A binder for this site on a bacterial Rrf2 family transcriptional regulator has to cover a nonpolar helical patch while accommodating the arginines around it. Burying valine and leucine side chains is favorable, but burying a charge without a partner is costly. Every gain, loss or lack of change described here is a computational estimate, as is every structure, and none was measured.

Target sequence: MNTRFAVATHILAFLAQSSGQPVSSEVLAGSAGTHPVVVRRLMSTLRNAGLVRTQLGAGGGALLARSPESISLLDVYEAMQEPEPDLFAVSSTKPNAHCNLGRVMQHTLEDLLGSAEQAMRQALAAVSVAQLMRELATRIPADCGCPDSA

Starting minibinder, 72 residues: GKEEKRERIDKLFDKMDAFLKRQGKDPIDEIMRMLKYYEIYGSVDEVLKRIGYPDNEELKEIMEAFFKEISQ

Here is the predicted structure of the unmutated complex.
């Protein structure tokens, strides 16, 4: 289960909804159903990726660093991703080179799975935080915030 | 105060992070699993079994302190 992406996306959506009001890690954690320490760690990652910023001082907290229209779900996925994780671990296999199937298997799988990864990345790139907020609005009752999420 | 408690929690998180990284795990995902399991079972020993580290005294000590801090 890759919950980093889901919680990071939740954080950004919440910040987009906040209309420029800084949000504490405690409020974000309550909404996302996790602990503030987890939110602070994800916030550090999101800040290093240029997706959030921190407003210091009294009344401070987290804000989006870029408009919701300019942040894609691919930006979030890449921020949450370790640089080297292979979505499909094909390269660890050593098929028999003296077999027609064995000779081409690894290369063929790498090509096909690379295409699948590219398709996934293109799909994520097509969805902004703003579009996500519009989708959420079709599912959230009109008078509902995130009640009792603390 | 609250800042000191936050710092203690952060340090305990960092210790778990370092342990989990040495095991080749994603610390955020694993600690979120630990939080969910602790909510269900209320026992560090049970959480350790579920995440694959039964009887690990190093991680147990860190987790006992961590869950004590976040429960207050």
């Amino acid at each position: 289960m890759n919950t980093r992406f889901a919680v990071a996306t939740h954080i950004l959506a919440f910040l987009a909804q906040s209309s420029g009001q800084p949000v504490s890690s405690e409020v974000l954690a309550g909404s996302a159903g996790t602990h503030p320490v987890v939110v602070r760690r994800l916030m550090s990652t999101l800040r290093n990726a240029g997706l959030v910023r921190t407003q210091l001082g009294a009344g401070g907290g987290a804000l989006l660093a870029r408009s919701p229209e300019s942040i894609s779900l691919l930006d979030v996925y890449e921020a949450m991703q370790e640089p080297e994780p292979d979505l499909f671990a094909v390269s660890s296999t050593k098929p028999n080179a003296h077999c027609n199937l064995g000779r081409v298997m690894q290369h063929t799988l790498e090509d096909l799975l690379g295409s699948a990864e590219q398709a996934m990345r293109q799909a994520l790139a097509a969805v902004s935080v703003a579009q996500l907020m519009r989708e959420l609005a079709t599912r959230i009752p009109a008078d509902c915030g995130c009640p009792d999420s603390a | 105060g609250k800042e000191e408690k936050r710092e203690r929690i952060d340090k305990l998180f960092d210790k778990m992070d370092a342990f989990l990284k040495r095991q080749g795990k994603d610390p955020i995902d694993e600690i979120m699993r630990m939080l969910k399991y602790y909510e269900i079972y209320g026992s560090v020993d049970e959480v350790l079994k579920r995440i694959g580290y039964p009887d690990n005294e190093e991680l147990k000590e860190i987790m006992e302190a961590f869950f004590k801090e976040i429960s207050q």

In the starting model, the binder's first helix laid I9 and F13 against target V37, while its D10 and D14 formed salt bridges with target R40 and R41, respectively. Binder D26, in a loop, paired with target R4. On the second helix, I28 and M32 covered a patch including target V7, V38 and L42, and L35 met target H35. From the fourth helix, F66 and I70 reached target V37 and H35. This design was the first lead, and each variant was built on and compared with the current lead.

The variant with F13L and D29E underperformed the starting design in silico by a wide margin. Binder L13 still met target R41 but no longer reached V37, and E29 only grazed target T3, giving up the aspartate's hydrogen bond to it and its contact with R4. Binder D17 gained a salt bridge to R41, but I9 left V37 and D10 lost its backbone hydrogen bond with R41. Either substitution could have loosened the fit.

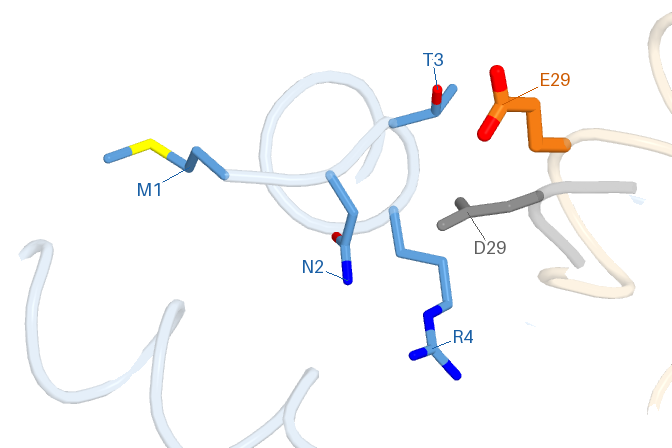
Binder D29E beside target M1, N2, T3 and R4, with the old side chain in gray, the new one in orange and target residues in blue. The close-ups each come from a single predicted structure, whose polar contacts are dashed; the description keeps to bonds found in a majority of the models.

D14H with M32I also underperformed heavily. No reliable binding arrangement was predicted, so the new contacts could not be read. Histidine removed the negative charge that had paired with target R41, while isoleucine put a shorter, branched side chain where methionine had spanned target T3, V7 and V38.

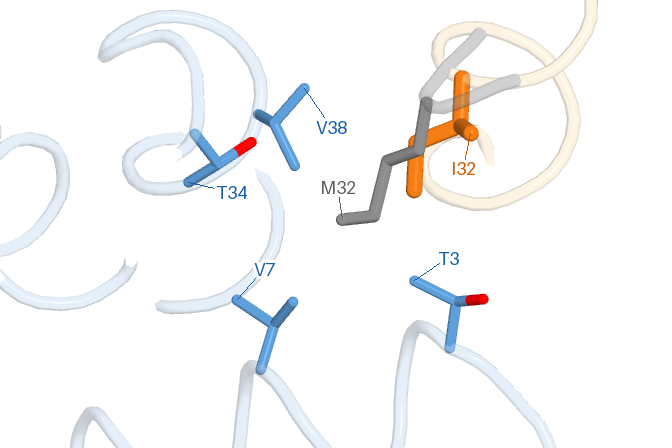
Binder M32I with target T3, V7, T34 and V38.

Combining D10W, I28W and M32F left the design far behind the current lead, again without a dependable model of the complex. Binder D10 had supplied the acid for target R40, and I28 and M32 had fitted against the nonpolar patch. The aromatic rings may have crowded that surface, although the lost charge was an equally plausible cause.

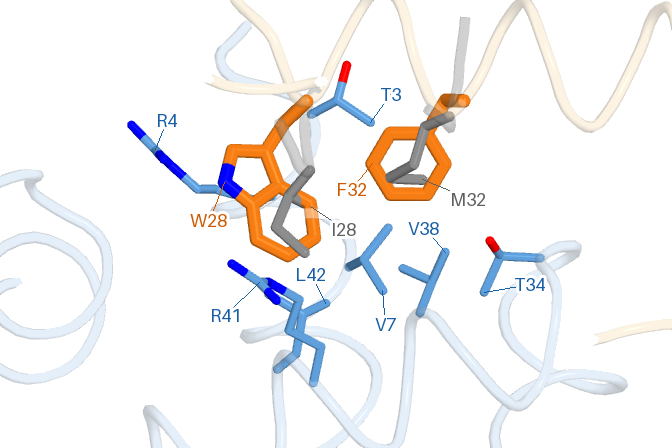
Binder M32F and I28W with target T3, R4, V7, V38, R41 and L42.

A large computed loss followed D29F and F66L, and the binder could not be placed with confidence. Phenylalanine could not reproduce the side-chain hydrogen bond from binder D29 to target T3, and leucine offered less surface than F66 had presented to target V37.

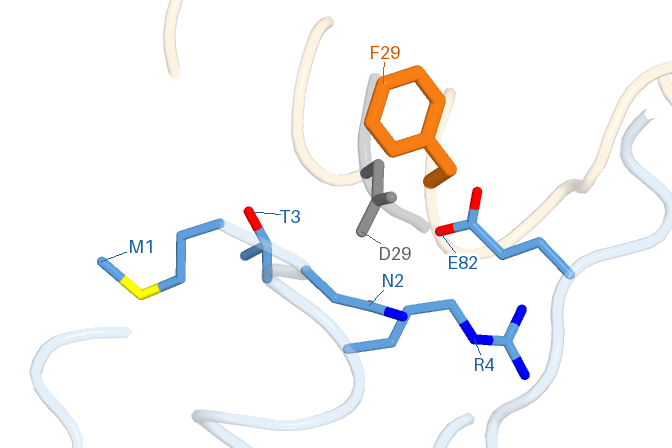
Binder D29F near target M1, N2, T3, R4 and E82.

The D14V and I28E variant fell well short of the current lead in silico and had no trustworthy docked structure. It removed an acid facing target R41 and added one where binder I28 had lain against target R4, R41 and L42. Despite the nearby arginines, a carboxylate beside leucine would probably be costly to bury.

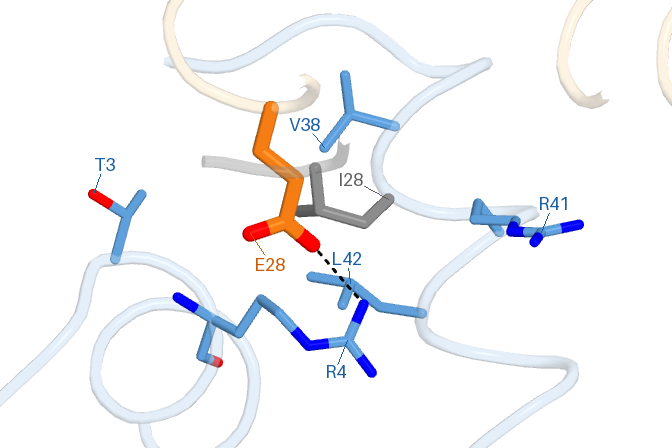
Binder I28E with target T3, R4, V38, R41 and L42.

D10S, I28L and L35N together underperformed severely, leaving the binding geometry unresolved. Serine gave up the salt bridge to target R40, and asparagine put a polar amide where binder L35 had rested on target H35. The conservative change at binder position 28 could not be judged separately.

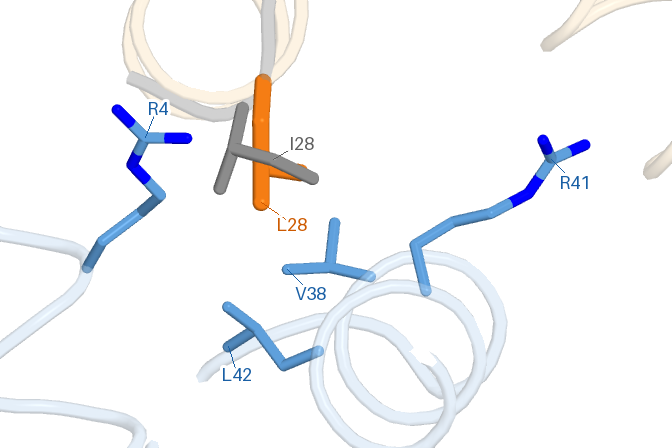
Binder I28L with target R4, V38, R41 and L42.

The variant carrying I28M and M32I outperformed the starting design in silico and became the current lead. Binder M28 retained the contacts with target R4, R41 and L42, while I32 kept T3 and V38 and exchanged V7 for R4. Binder D10 also gained a salt bridge to R41. Moving the flexible methionine one helical turn may have let the pair settle better on the patch. The result also cast suspicion on D14H in the earlier M32I variant, although isoleucine at 32 might have needed methionine at 28.

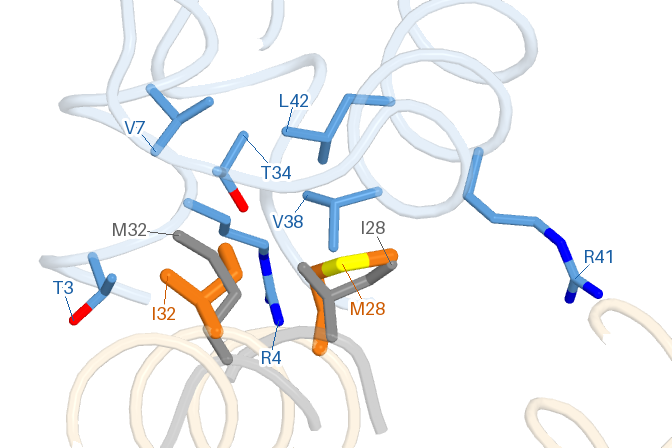
Binder M32I and I28M with target T3, R4, V7, V38, R41 and L42.

Adding D10E, D14V and F66N produced a steep computed decline and no credible complex. Glutamate preserved the charge facing target R40 and R41 but lengthened its reach, valine removed the other acid paired with R41, and asparagine replaced the ring against target V37 with a small polar group.

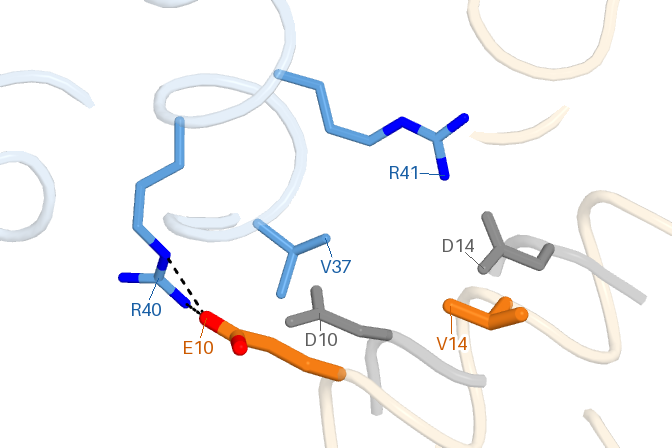
Binder D10E and D14V with target V37, R40 and R41.

D14W, R33L and F66W likewise underperformed by a large margin, with no firm prediction of how the chains met. Binder R33 had made only marginal contact with target T3. The lost salt bridge to target R41 and the larger ring beside V37 were therefore the likelier causes.

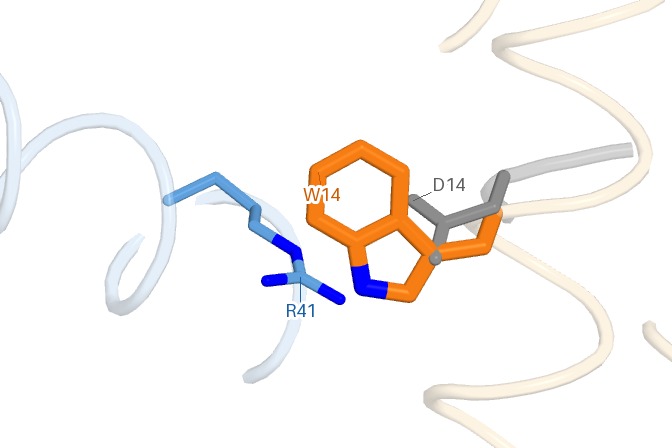
Binder D14W beside target R41.

With D10Y and I32Y, the design fared much worse in silico than the current lead. Binder Y10 lay against target R40, R41 and S44 and hydrogen-bonded to the R40 backbone, but the aspartate's salt bridges were gone. Y32 left target T3, R4 and V38 for T34 and H35. The binder shifted, separating its D26 from R4 and its R6 from R40, which suggested that the rings were accommodated only by displacing the interface.

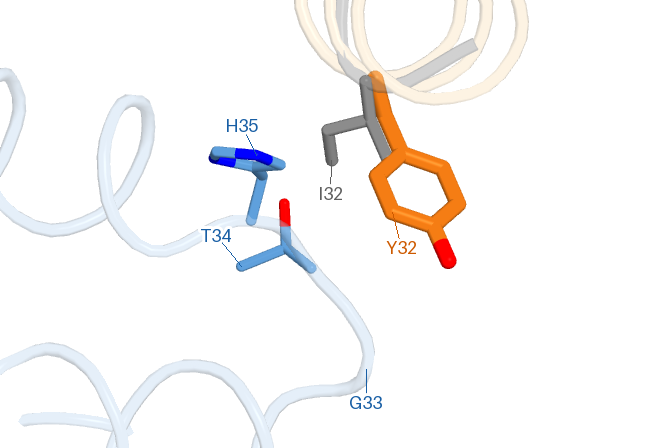
Binder I32Y near target G33, T34 and H35, with the old binder superimposed on the new pose.

The pair M28W and D29Y underperformed sharply. Binder W28 still covered target R4, V38, R41 and L42, but Y29 merely brushed T3, whereas the aspartate had hydrogen-bonded to the backbone of target M1 and R4. The binder moved, pulling I9 and F13 off target V37 and breaking the salt bridge from D10 to R40. New contacts, including binder K21 with target E82 and L35 with V37, evidently did not compensate.

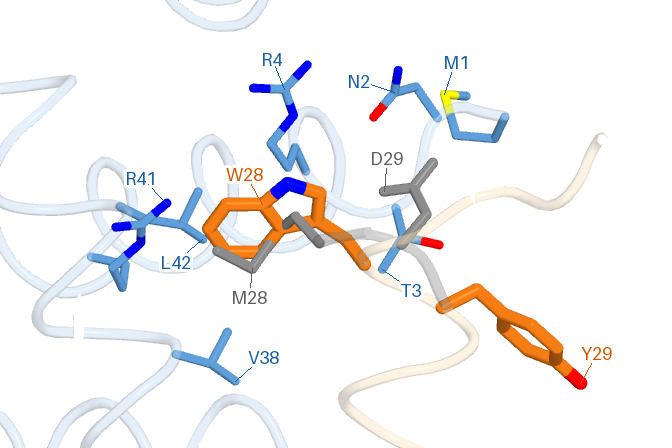
Binder M28W and D29Y with target M1, T3, R4, V38, R41 and L42.

D26S, E39K and I70V together outperformed the current lead in silico, and all were carried forward. Binder D26 had paired with target R4 but also sat near the like charge of target E82. Serine hydrogen-bonded to both, and binder D29 gained a salt bridge to R4. V70 kept the contact with target H35, and neither residue at binder position 39 engaged the target consistently. Relief of repulsion at E82 was a plausible explanation, though no substitution was tested alone.

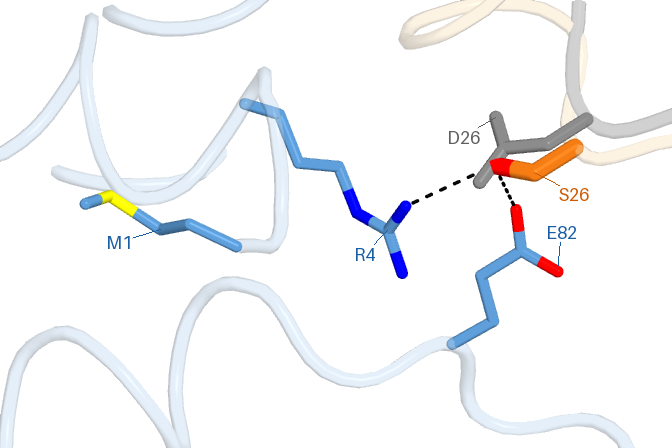
Binder D26S with target M1, R4 and E82.

A variant with E3A, F13A and S26E trailed the new lead by a wide computed margin. Binder position 3 had no stable target contact before or after. E26 restored a salt bridge to target R4 but brought negative charge back beside E82. A13 lost target V37, and binder D10 lost its salt bridge and backbone hydrogen bond with R41, which gained binder D17 as a partner.

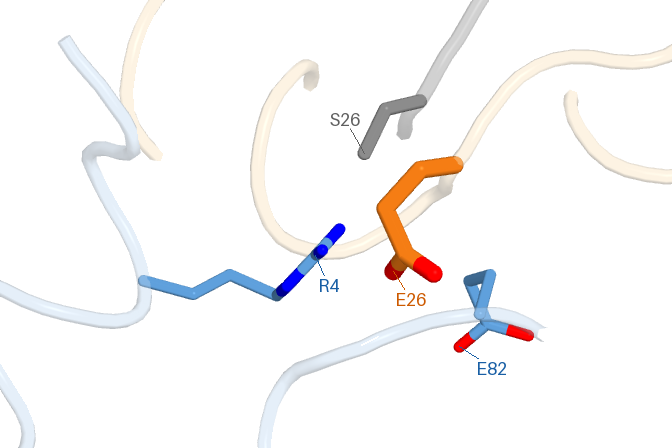
Binder S26E with target R4 and E82.

F13A paired with V70I also underperformed greatly. Binder I70 met target H35 as valine had, while A13 again lost V37 and R41 again traded binder D10 for D17. Binder I32 also lost contact with target V7. Because earlier leads had carried I70, removal of the phenylalanine was the likelier cause. Its ring may have both covered V37 and positioned R41 toward D10.

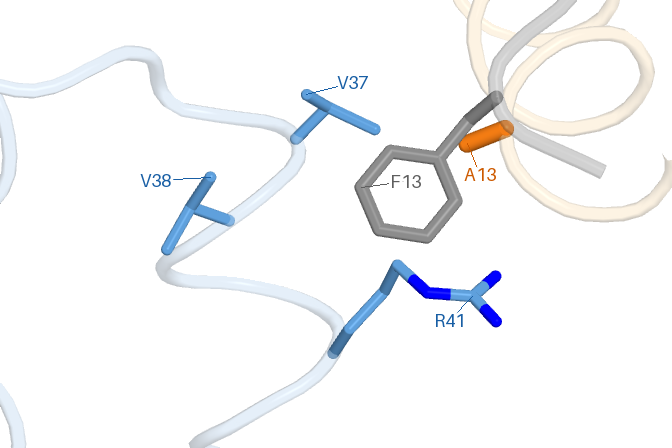
Binder F13A with target V37, V38 and R41.

Performance in silico dropped far below the current lead with D10E, S26G and I32A, and no convincing bound structure emerged. Glycine removed the hydroxyl suited to target R4 and E82, alanine withdrew most of the side chain covering V7 and V38, and glutamate lengthened the acid facing R40 and R41.

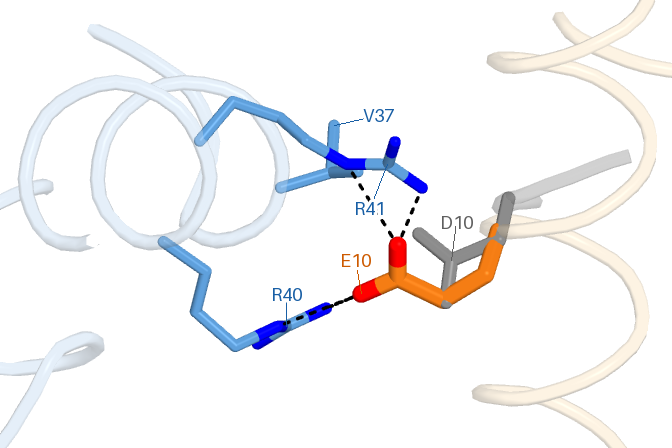
Binder D10E with target V37, R40 and R41.

The D10E, I32L and L35A variant underperformed substantially. Binder E10 kept the salt bridges to target R40 and R41 but lost the backbone hydrogen bond, and L32 retained the isoleucine's partners while adding target N2. A35 scarcely reached target H35, which also lost binder I9, although F13 gained target V38. Poorer coverage of the histidine or altered geometry at the acid may have outweighed these additions.

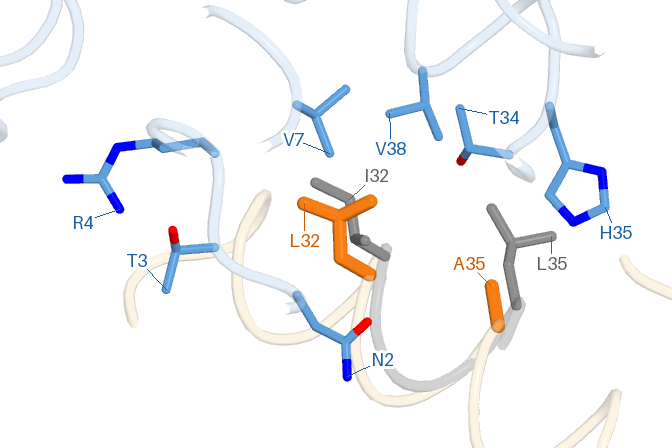
Binder I32L and L35A with target N2, T3, R4, V7, H35 and V38.

F13P, D14E and L35Y caused another large computed loss, with the binder's placement left uncertain. Proline removed the ring against target V37 and R41 and probably distorted the binder's first helix. That possibility obscured any effect of the longer acid facing R41 or the bulkier residue facing target H35.

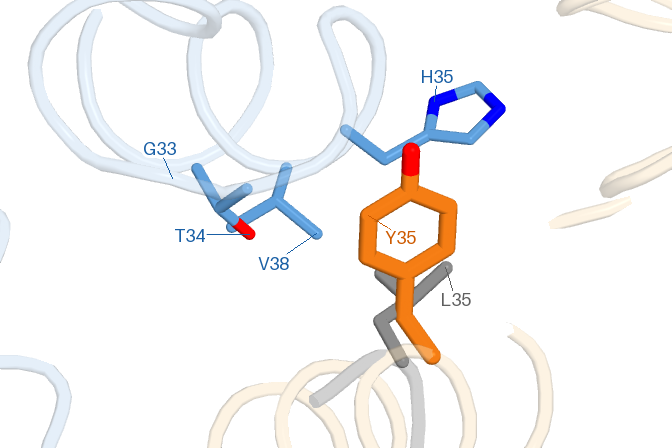
Binder L35Y near target G33, T34, H35 and V38.

I9L, F13Y and M28T underperformed in silico, plainly but less severely. Binder Y13 preserved the contacts with target V37 and R41 and added V38, whereas L9 only skimmed H35 and V37. T28 kept target R4 and formed hydrogen bonds with E82 but abandoned V38, R41 and L42, and binder I32 lost R4 and V7. The new polar contacts apparently did not repay the lost nonpolar coverage.

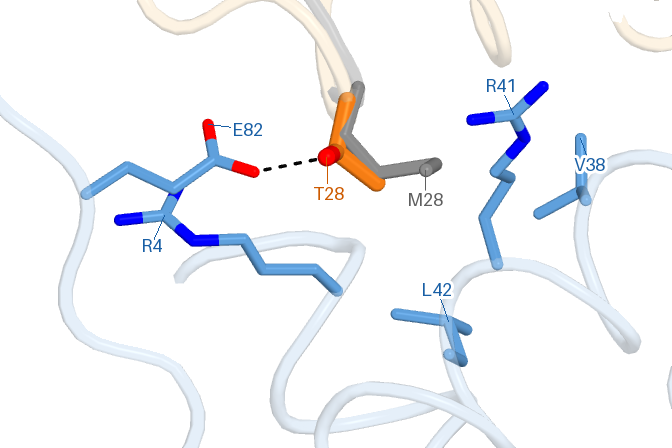
Binder M28T with target R4, V38, R41, L42 and E82.

The combination of R6L, D14G and I32V underperformed the current lead by a wide margin. Binder L6 stayed against target R40 and removed a like-charge approach, but forfeited the arginine's salt bridge to target E26. G14 could not pair with R41, and V32 made only glancing contact with target T3, T34 and V38. The binder shifted, and its D10 lost the salt bridge to R40 and its S26 the hydrogen bond to R4, despite a new pairing of binder K21 with target E82.

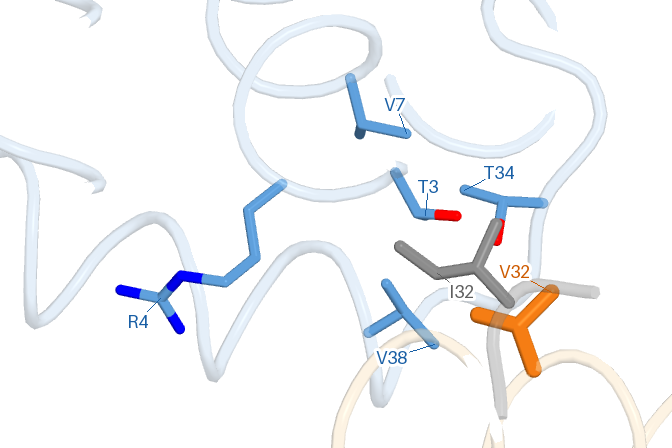
Binder I32V with target T3, R4, V7, T34 and V38.

The best design overall carried D26S, I28M, M32I, E39K and I70V. It outperformed the starting design in silico, and its interface was predicted with confidence.

Final sequence: GKEEKRERIDKLFDKMDAFLKRQGKSPMDEIIRMLKYYKIYGSVDEVLKRIGYPDNEELKEIMEAFFKEVSQ

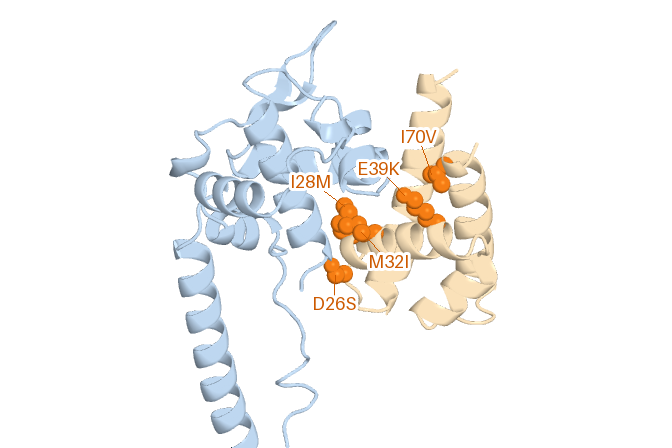
The final complex, with the target in pale blue, the binder in pale orange and side chains that differ from the start as orange spheres.

Taken together, the predictions favored nonpolar side chains of moderate size over the target's V7, V38 and L42 patch, with methionine at binder position 28 and isoleucine at 32. They also favored an aromatic ring at 13 against target V37 and R41, flanked by I9 and F66, with L35 and V70 covering target H35. The preferred polar partners were aspartates at binder positions 10 and 14 for target R40 and R41, aspartate at 29 for target R4, and a small neutral hydroxyl at 26 between R4 and E82.

The predictions disfavored variants that removed or lengthened those aspartates, shrank the side chains at binder positions 13, 32 or 35, or placed bulky rings at 28, 29 or 32. Polar residues at 28 and a return of negative charge at 26 also accompanied losses. Because every variant combined substitutions, these preferences remained inferences about individual positions.